The target was a pentapeptide repeat-containing protein from Synechococcus sp. PCC 7336.

Target sequence: MNVREFLNQYREGKRNFTGANLHAADLKGAKLAHIDLSSADLSDADLSRADLSNACLHRANLTDADLSGATMRGASLVDINLIGAELTGANLKEVDLSQSDLRCAKFEGANLEGASFANADLEGANLSKANLRNARFRGADLGGVDLTEADINGSDLTEDEIKEHPHLASHHWVTWAGDRNDETVSHSSANA

Starting binder sequence: MERPLEYVRFKTEKVGDKEAYELYDKMAASEDREEKLRLFNELLERLFEVSKELRERRKERGQ

Predicted structure:
């Protein structure tokens, strides 16, 4: 789909763009609030600083997309593919990323307060300096994730998950092929 | 565990950046787990930087 045609249709009031082919589209700073891009191909797209508030991106493909500084408040991101996506500084407060593929995605400094990662795949993702207050990780794959300087207060990460993934907050990551116990994180706050 | 390494290998080949290739080779050769993870993160950062540059060039050509 042509980007100019896409933007014209949106301006005319069209909101249903399910399955649209927007591969490598230049959508930097685009105002796309309330759009339905479910199942769309947005791979390699530039969505940096875009407004995707209340958008539906259910099952969308955003592999290698640039979403740095974008806002997605109230968006539905269930089952989204964000493999290798750039989300530095994005506003993802309270979004639902359940069942998503987030491998190698860069969430550095993103606002993920209250977000859900239920059953998400976060292998190799960079969550350094992210706001993860009250975030939910039940069933998430955290292998190789970088949580350096992330704020995990109120999150549902258990001591067992911290032990099994010793690279959480305030620690640099070891290779994900080799787990180790991290005495500074899992036991410093504990029931000791 | 191996899937993030497959992604970065594929991405390194796709973008064709010499510095990314050198980081990948150092990471793959490293036997120290902490060094390997550090190089993985440096590689990802370089790949993101190159990808941003390629997108900017695409825009300058009117694509």
């Amino acid at each position: 789909m042509n980007v100019r045609e896409f933007l014209n249709q949106y301006r005319e009031g069209k909101r249903n763009f399910t399955g649209a082919n927007l591969h490598a589209a230049d959508l930097k700073g685009a105002k796309l609030a309330h759009i339905d891009l479910s199942s769309a191909d947005l791979s390699d797209a530039d969505l940096s600083r875009a407004d995707l508030s209340n958008a539906c991106l259910h099952r969308a493909n955003l592999t290698d997309a640039d979403l740095s500084g974008a806002t997605m408040r109230g968006a539905s991101l269930v089952d989204i593919n964000l493999i290798g996506a750039e989300l530095t500084g994005a506003n993802l407060k309270e979004v639902d990323l359940s069942q998503s593929d987030l491998r190698c995605a860069k969430f550095e400094g993103a606002n993920l307060e209250g977000a859900s990662f239920a059953n998400a795949d976060l292998e190799g993702a960079n969550l350094s300096k992210a706001n993860l207050r009250n975030a939910r990780f039940r069933g998430a794959d955290l292998g190789g994730v970088d949580l350096t300087e992330a704020d995990i207060n109120g999150s549902d990460l258990t001591e067992d998950e911290i032990k099994e993934h010793p690279h959480l907050a305030s620690h640099h990551w070891v290779t994900w092929a080799g787990d180790r116990n991290d005495e500074t994180v899992s036991h410093s706050s504990a029931n000791a | 565990m191996e899937r993030p390494l497959e992604y970065v290998r594929f991405k390194t080949e796709k973008v064709g950046d010499k510095e990314a290739y050198e980081l990948y080779d150092k990471m793959a050769a490293s036997e120290d787990r902490e060094e390997k993870l550090r190089l993985f993160n440096e590689l990802l950062e370089r790949l993101f930087e190159v990808s941003k540059e390629l997108r900017e060039r695409r825009k300058e050509r009117g694509q």

Every complex was modelled, so the structures and binding outcomes were predictions rather than measurements.

The first mutant was L37->N + F40->E, both in the binder's third helix. L37 had no lasting contact, while F40 lay against the target's G124. The modelled interaction became much weaker, and the starting design remained the incumbent. No reliable binding position emerged. Putting a negative charge in place of a ring near this acidic surface may have been costly.

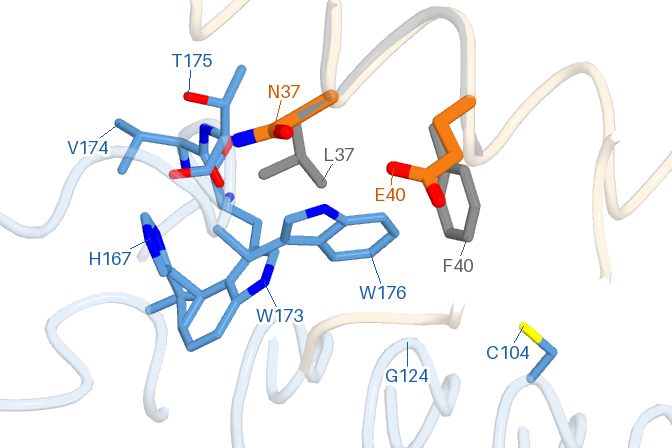
F40->E + L37->N overlaid on the earlier pose near target C104, G124 and W176, with old side chains gray, new ones orange and target residues blue. Each close-up shows one of several predicted models, with close polar atoms joined by dashes; the text counts only contacts that most of the models share.

Next came K11->S + R55->I. K11, in the first helix, formed a salt bridge with target D64. R55, in the third, bridged to D66, touched D46 and hydrogen-bonded to the D64 backbone. This pair greatly weakened the modelled interaction and was dropped. The binder found no settled placement, plausibly because neither replacement could pair with an aspartate's charge.

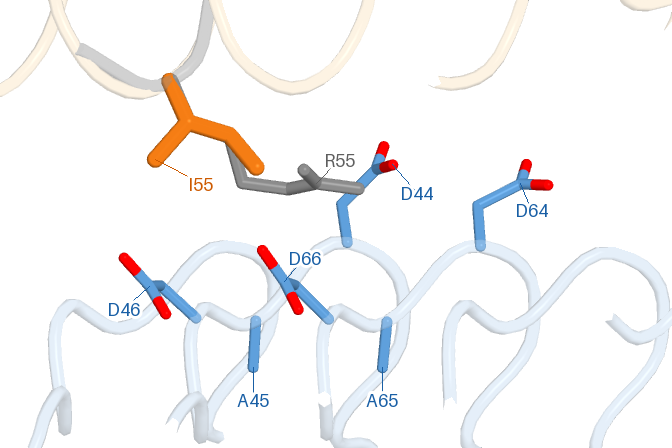
R55->I overlaid on the earlier pose beside target D46, D64 and D66.

In M1->Q + F40->H, the terminal methionine had only grazed target E123 and G143, and F40 had covered G124. The modelled interaction weakened, so the incumbent stayed. H40 hydrogen-bonded to the G124 backbone, but Q1 held nothing, and the binder shifted, taking its F48 off target G84. A new polar bond apparently could not make up for disturbed packing.

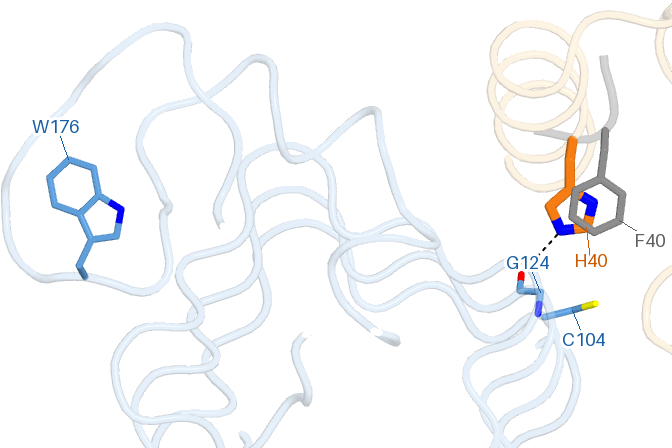
F40->H with target C104, G124 and W176.

P4->K + L44->M changed a first-helix proline resting on target E123 and G124, and a third-helix leucine against C104. The modelled interaction grew stronger, making this the incumbent. K4 hydrogen-bonded to E123 through its backbone, M44 kept the C104 contact, and the binder's F40 now reached C104 too. Replacing proline frees a backbone NH, and flexible methionine may have eased packing, so either could have helped.

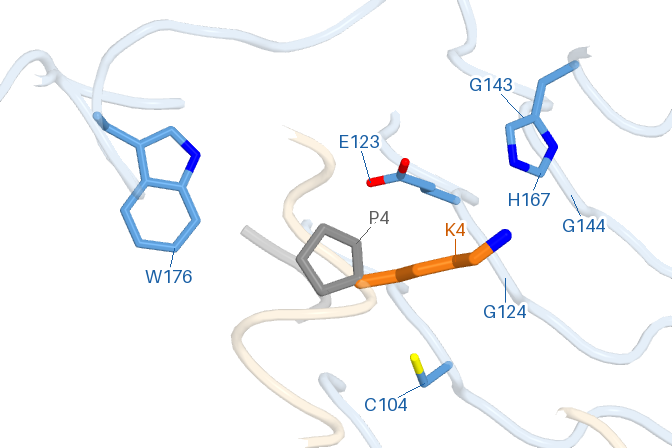
P4->K with target E123 and G124.

Then came L37->Q + F48->Y. L37 still lacked a steady partner, whereas F48, in the third helix, spread across target G84, E86 and K106. The result was a weaker modelled interaction, and neither change was kept. Q37 brushed G144, while Y48 bonded to the C104 backbone but left G84. The binder's K59 also lost its bridge to D26. Accommodating the hydroxyl may have pulled the ring from its seat.

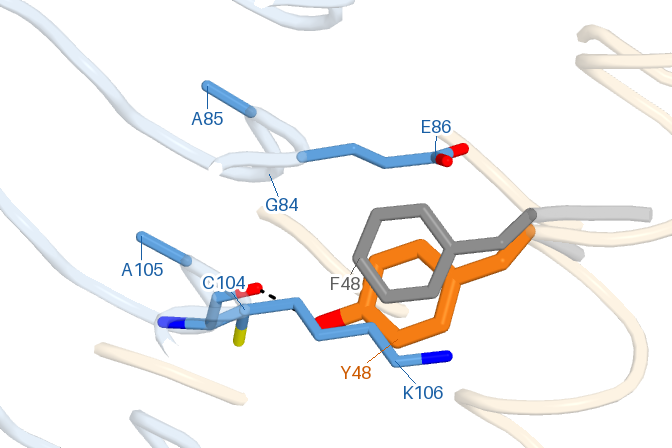
F48->Y with target G84, E86, C104 and K106.

V8->M + K59->P altered a first-helix valine that skimmed target C104 and a late third-helix lysine paired with D26 and D46. The modelled interaction was far weaker, and the incumbent stood. No dependable arrangement was found. Proline removes the charge and disrupts helices, making it the likelier cause.

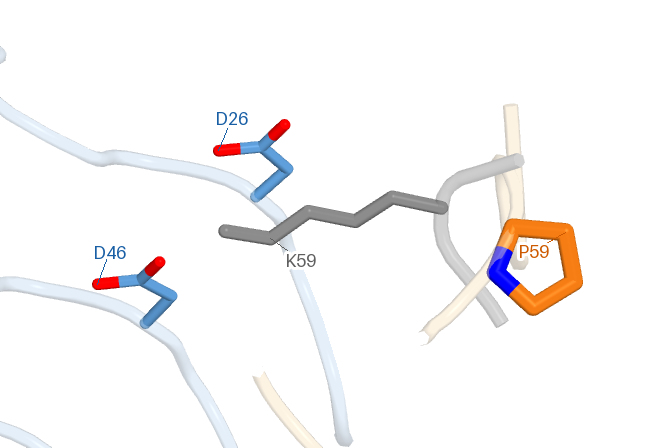
K59->P with target D26 and D46.

Y7->G + F48->Q replaced two aromatic residues. Y7, in the first helix, hydrogen-bonded to target D64 and leaned on I83, G84 and C104, while F48 covered G84, E86 and K106. A large weakening of the modelled interaction ruled this mutant out. Its placement was uncertain, probably because so much packing surface had gone. Glycine may also have loosened the helix.

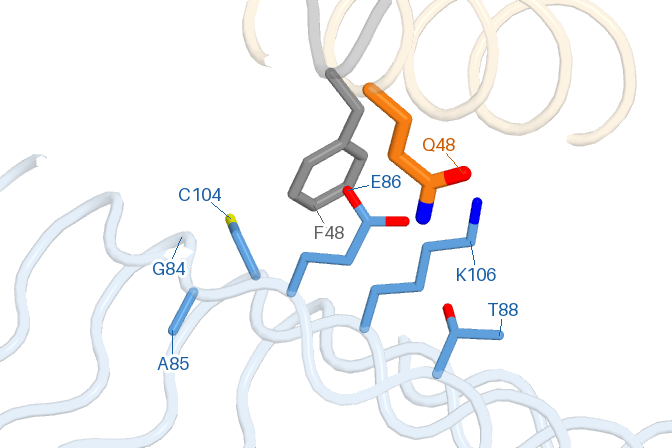
F48->Q overlaid on the earlier pose near target G84, E86 and K106.

In L5->F + N41->R, the first-helix leucine had no regular partner, and the third-helix asparagine scarcely reached target D146. The modelled interaction strengthened, and this mutant became the incumbent. R41 lay against D146 and hydrogen-bonded to the V145 backbone, while F5 made no steady contact. Elsewhere, the binder's K4 gained a bridge to E123 and its R55 lost one to D44. Arginine's reach seemed the better explanation, though it was not tested alone.

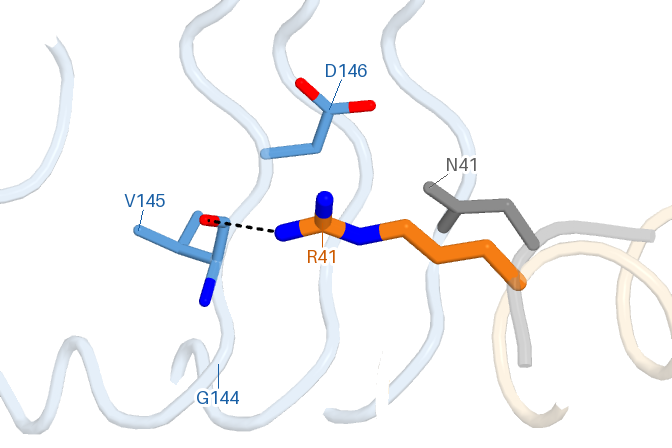
N41->R with target G144, V145 and D146.

K4->P + F48->L restored the original proline and shrank the ring over target G84, E86 and K106. K4 had held E123 by both backbone and charge. The modelled interaction weakened sharply, and both changes were discarded. P4 retained only packing, L48 missed G84, and the binder moved, breaking its K14 bridge to target D64. The losses on the two helices probably added up.

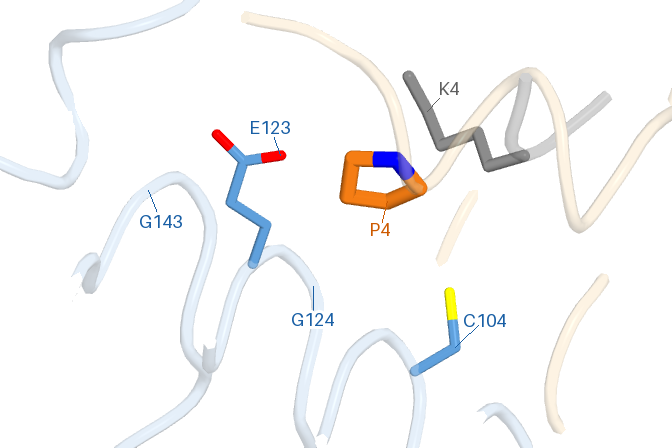
K4->P with target E123 and G124.

The next mutant was R3->A + R41->K. R3, in the first helix, bridged to target D121 and D141 while lying against the like-charged R103. R41 held V145 and D146. The incumbent survived, as the modelled interaction came out weaker. A3 kept only a backbone bond to E123, and K41 traded the V145 bond for a salt bridge to D146. The binder also shifted, suggesting that the arginines had helped position it.

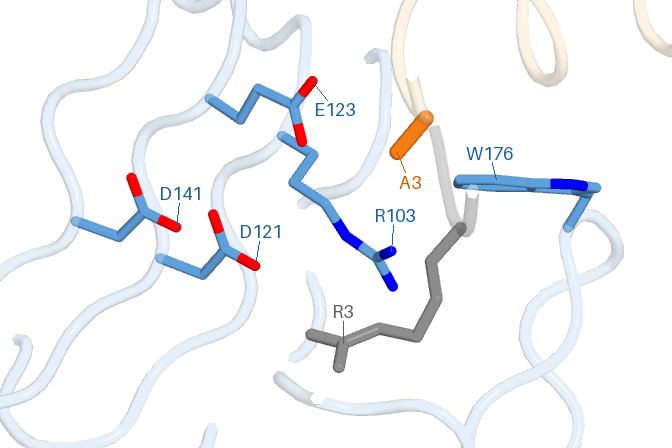
R3->A with target R103, D121, E123 and D141.

R3->K + K4->S revisited the arginine bridging target D121 and D141, along with its neighbour on E123. A stronger modelled interaction made this the new incumbent. K3 kept D121 and the packing on R103. S4 hydrogen-bonded to both the side chain and backbone of E123, and the binder's M1 gained a backbone bond there too. Close hydrogen bonding around the helix start seemed to outweigh the lost salt bridges.

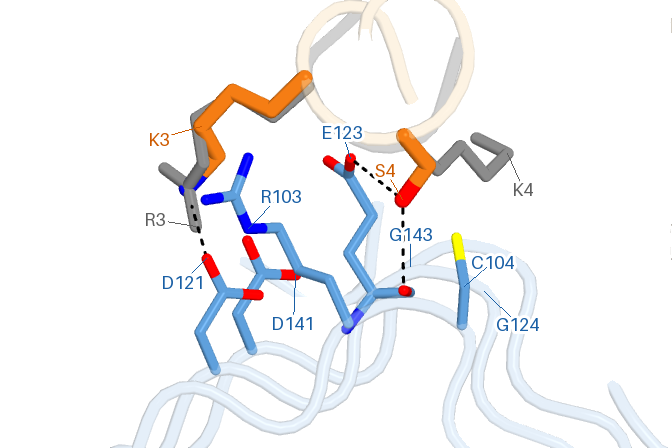
R3->K + K4->S with target R103, D121, E123 and D141.

Y7->H + R33->S changed the tyrosine on target D64, I83, G84 and C104, and a third-helix arginine paired with E164. The modelled interaction turned much weaker, and the mutant was set aside. H7 still bonded to D64 but missed G84, S33 held nothing, and the binder's R55 lost the D64 backbone. The smaller ring, the missing charge or both could have been responsible.

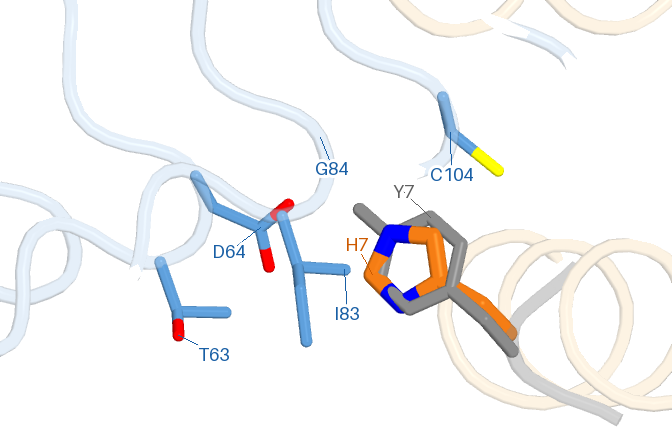
Y7->H with target D64, I83, G84 and C104.

E2->Q + F48->L paired a first-helix glutamate, hardly in contact with target E123, with the ring on G84, E86 and K106. Here the modelled interaction weakened, leaving the incumbent in place. Q2 remained marginal, while L48 touched only K106. Leucine was presumably too small to replace the ring's flat face.

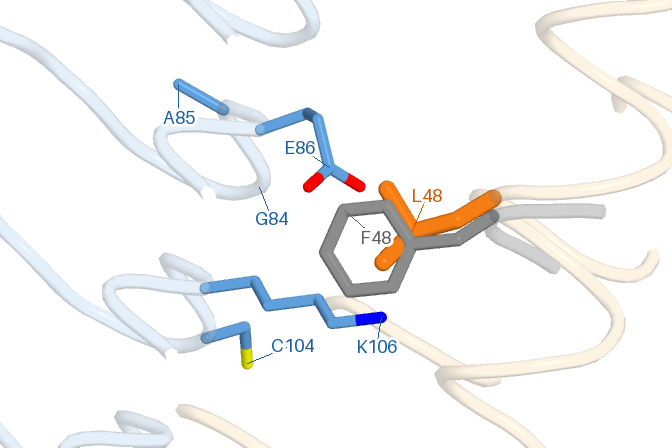
F48->L with target G84, E86 and K106.

F48->I + R58->K changed that same ring and a third-helix arginine hydrogen-bonded to the backbones of target A24 and D44. Again the modelled interaction was weaker, and nothing was carried forward. I48 reached only K106, and K58 had no stable partner. Keeping the charge apparently did not substitute for arginine's spread of hydrogen-bond donors, although the lost ring may have been enough.

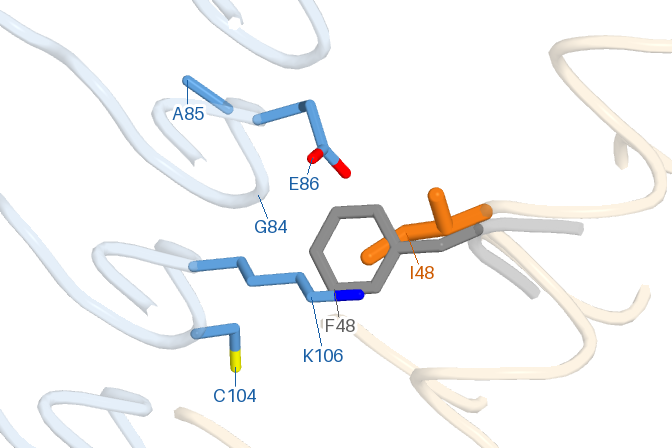
F48->I with target G84, E86 and K106.

In M1->Y + E45->T, M1 had been resting on target E123 and G124. E45, in the third helix, bridged to K106 but sat near the like-charged E108. These changes weakened the modelled interaction and were rejected. Y1 kept the backbone bond to E123 but exchanged G124 for G143 and G144, the binder's S4 lost its packing on E123, and T45 disengaged. The K106 bridge may have been worth the nearby repulsion.

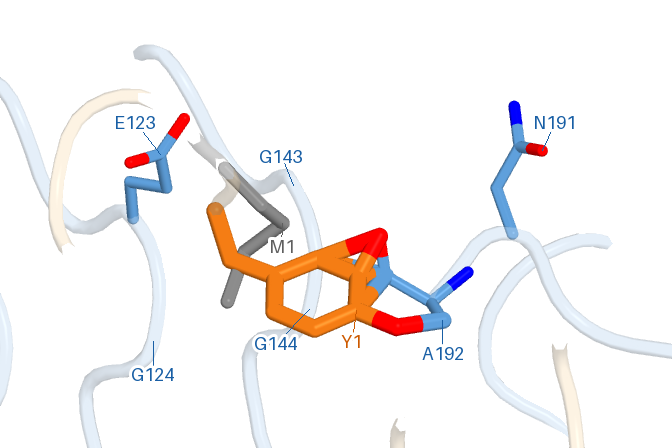
M1->Y with target E123, G124, G143 and G144.

M44->I + F48->I altered the methionine on target C104 and, a helical turn away, the ring over G84, E86 and K106. The incumbent held, with the mutant's modelled interaction far weaker. I44 still touched C104, and I48 kept E86 and K106, so the contacts hardly explained so large a drop. Adjacent beta-branched side chains may have fitted the helix poorly.

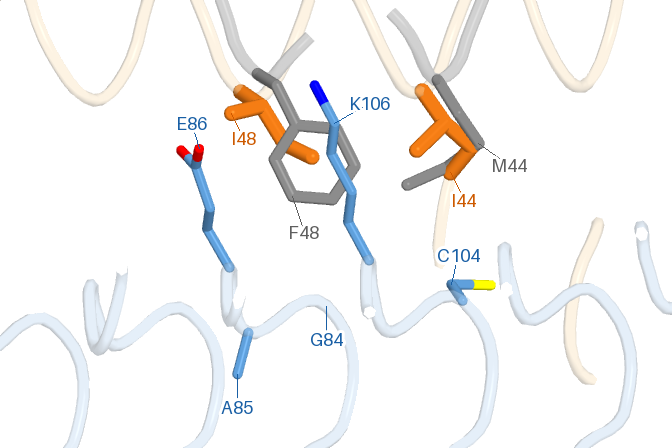
F48->I + M44->I with target G84, E86, C104 and K106.

R41->K + R55->H replaced arginines that bonded to the target backbone, R41 at G144 and V145, and R55 at D64, alongside its D66 bridge. The modelled interaction became weaker, and the incumbent was retained. K41 only grazed D146, while H55 bonded to D46 but lost D64 and D66. Both replacements probably lacked arginine's combination of reach and hydrogen bonding.

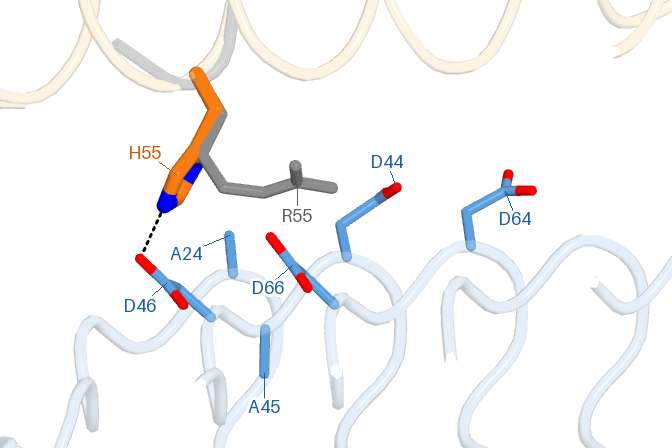
R55->H with target D46, D64 and D66.

The best design overall was therefore the incumbent established by R3->K + K4->S. Relative to the start it carried R3->K + P4->S + L5->F + N41->R + L44->M, with a much stronger modelled interaction and a confidently predicted interface.

Final binder sequence: MEKSFEYVRFKTEKVGDKEAYELYDKMAASEDREEKLRLFRELMERLFEVSKELRERRKERGQ

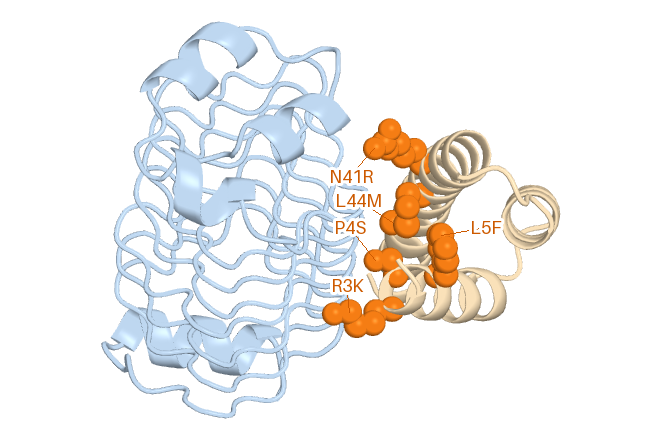
The final complex, with the target pale blue, the binder pale orange and side chains differing from the start as orange spheres.

Because changes came in pairs, individual preferences remained inferences. The predictions favored a packed centre, with the binder's Y7, F40, M44 and F48 covering the target's loops around G84, C104 and G124. Phenylalanine at 48 fared better than every alternative tried. At the binder's N-terminus, they favored a small hydrogen-bonding residue at 4 for target E123 and a positive residue at 3 for D121.

Around that centre, the predictions favored positive binder residues facing target acids, notably K11, R33 and K59, with E45 answering the target's K106. Arginine was preferred at 41, 55 and 58, where it bonded to the target's backbone. The changes to avoid, on these models, were shrinking the aromatics or making them more polar, putting proline at 4 or 59, placing isoleucines at 44 and 48, and stripping charges that held the target's aspartates.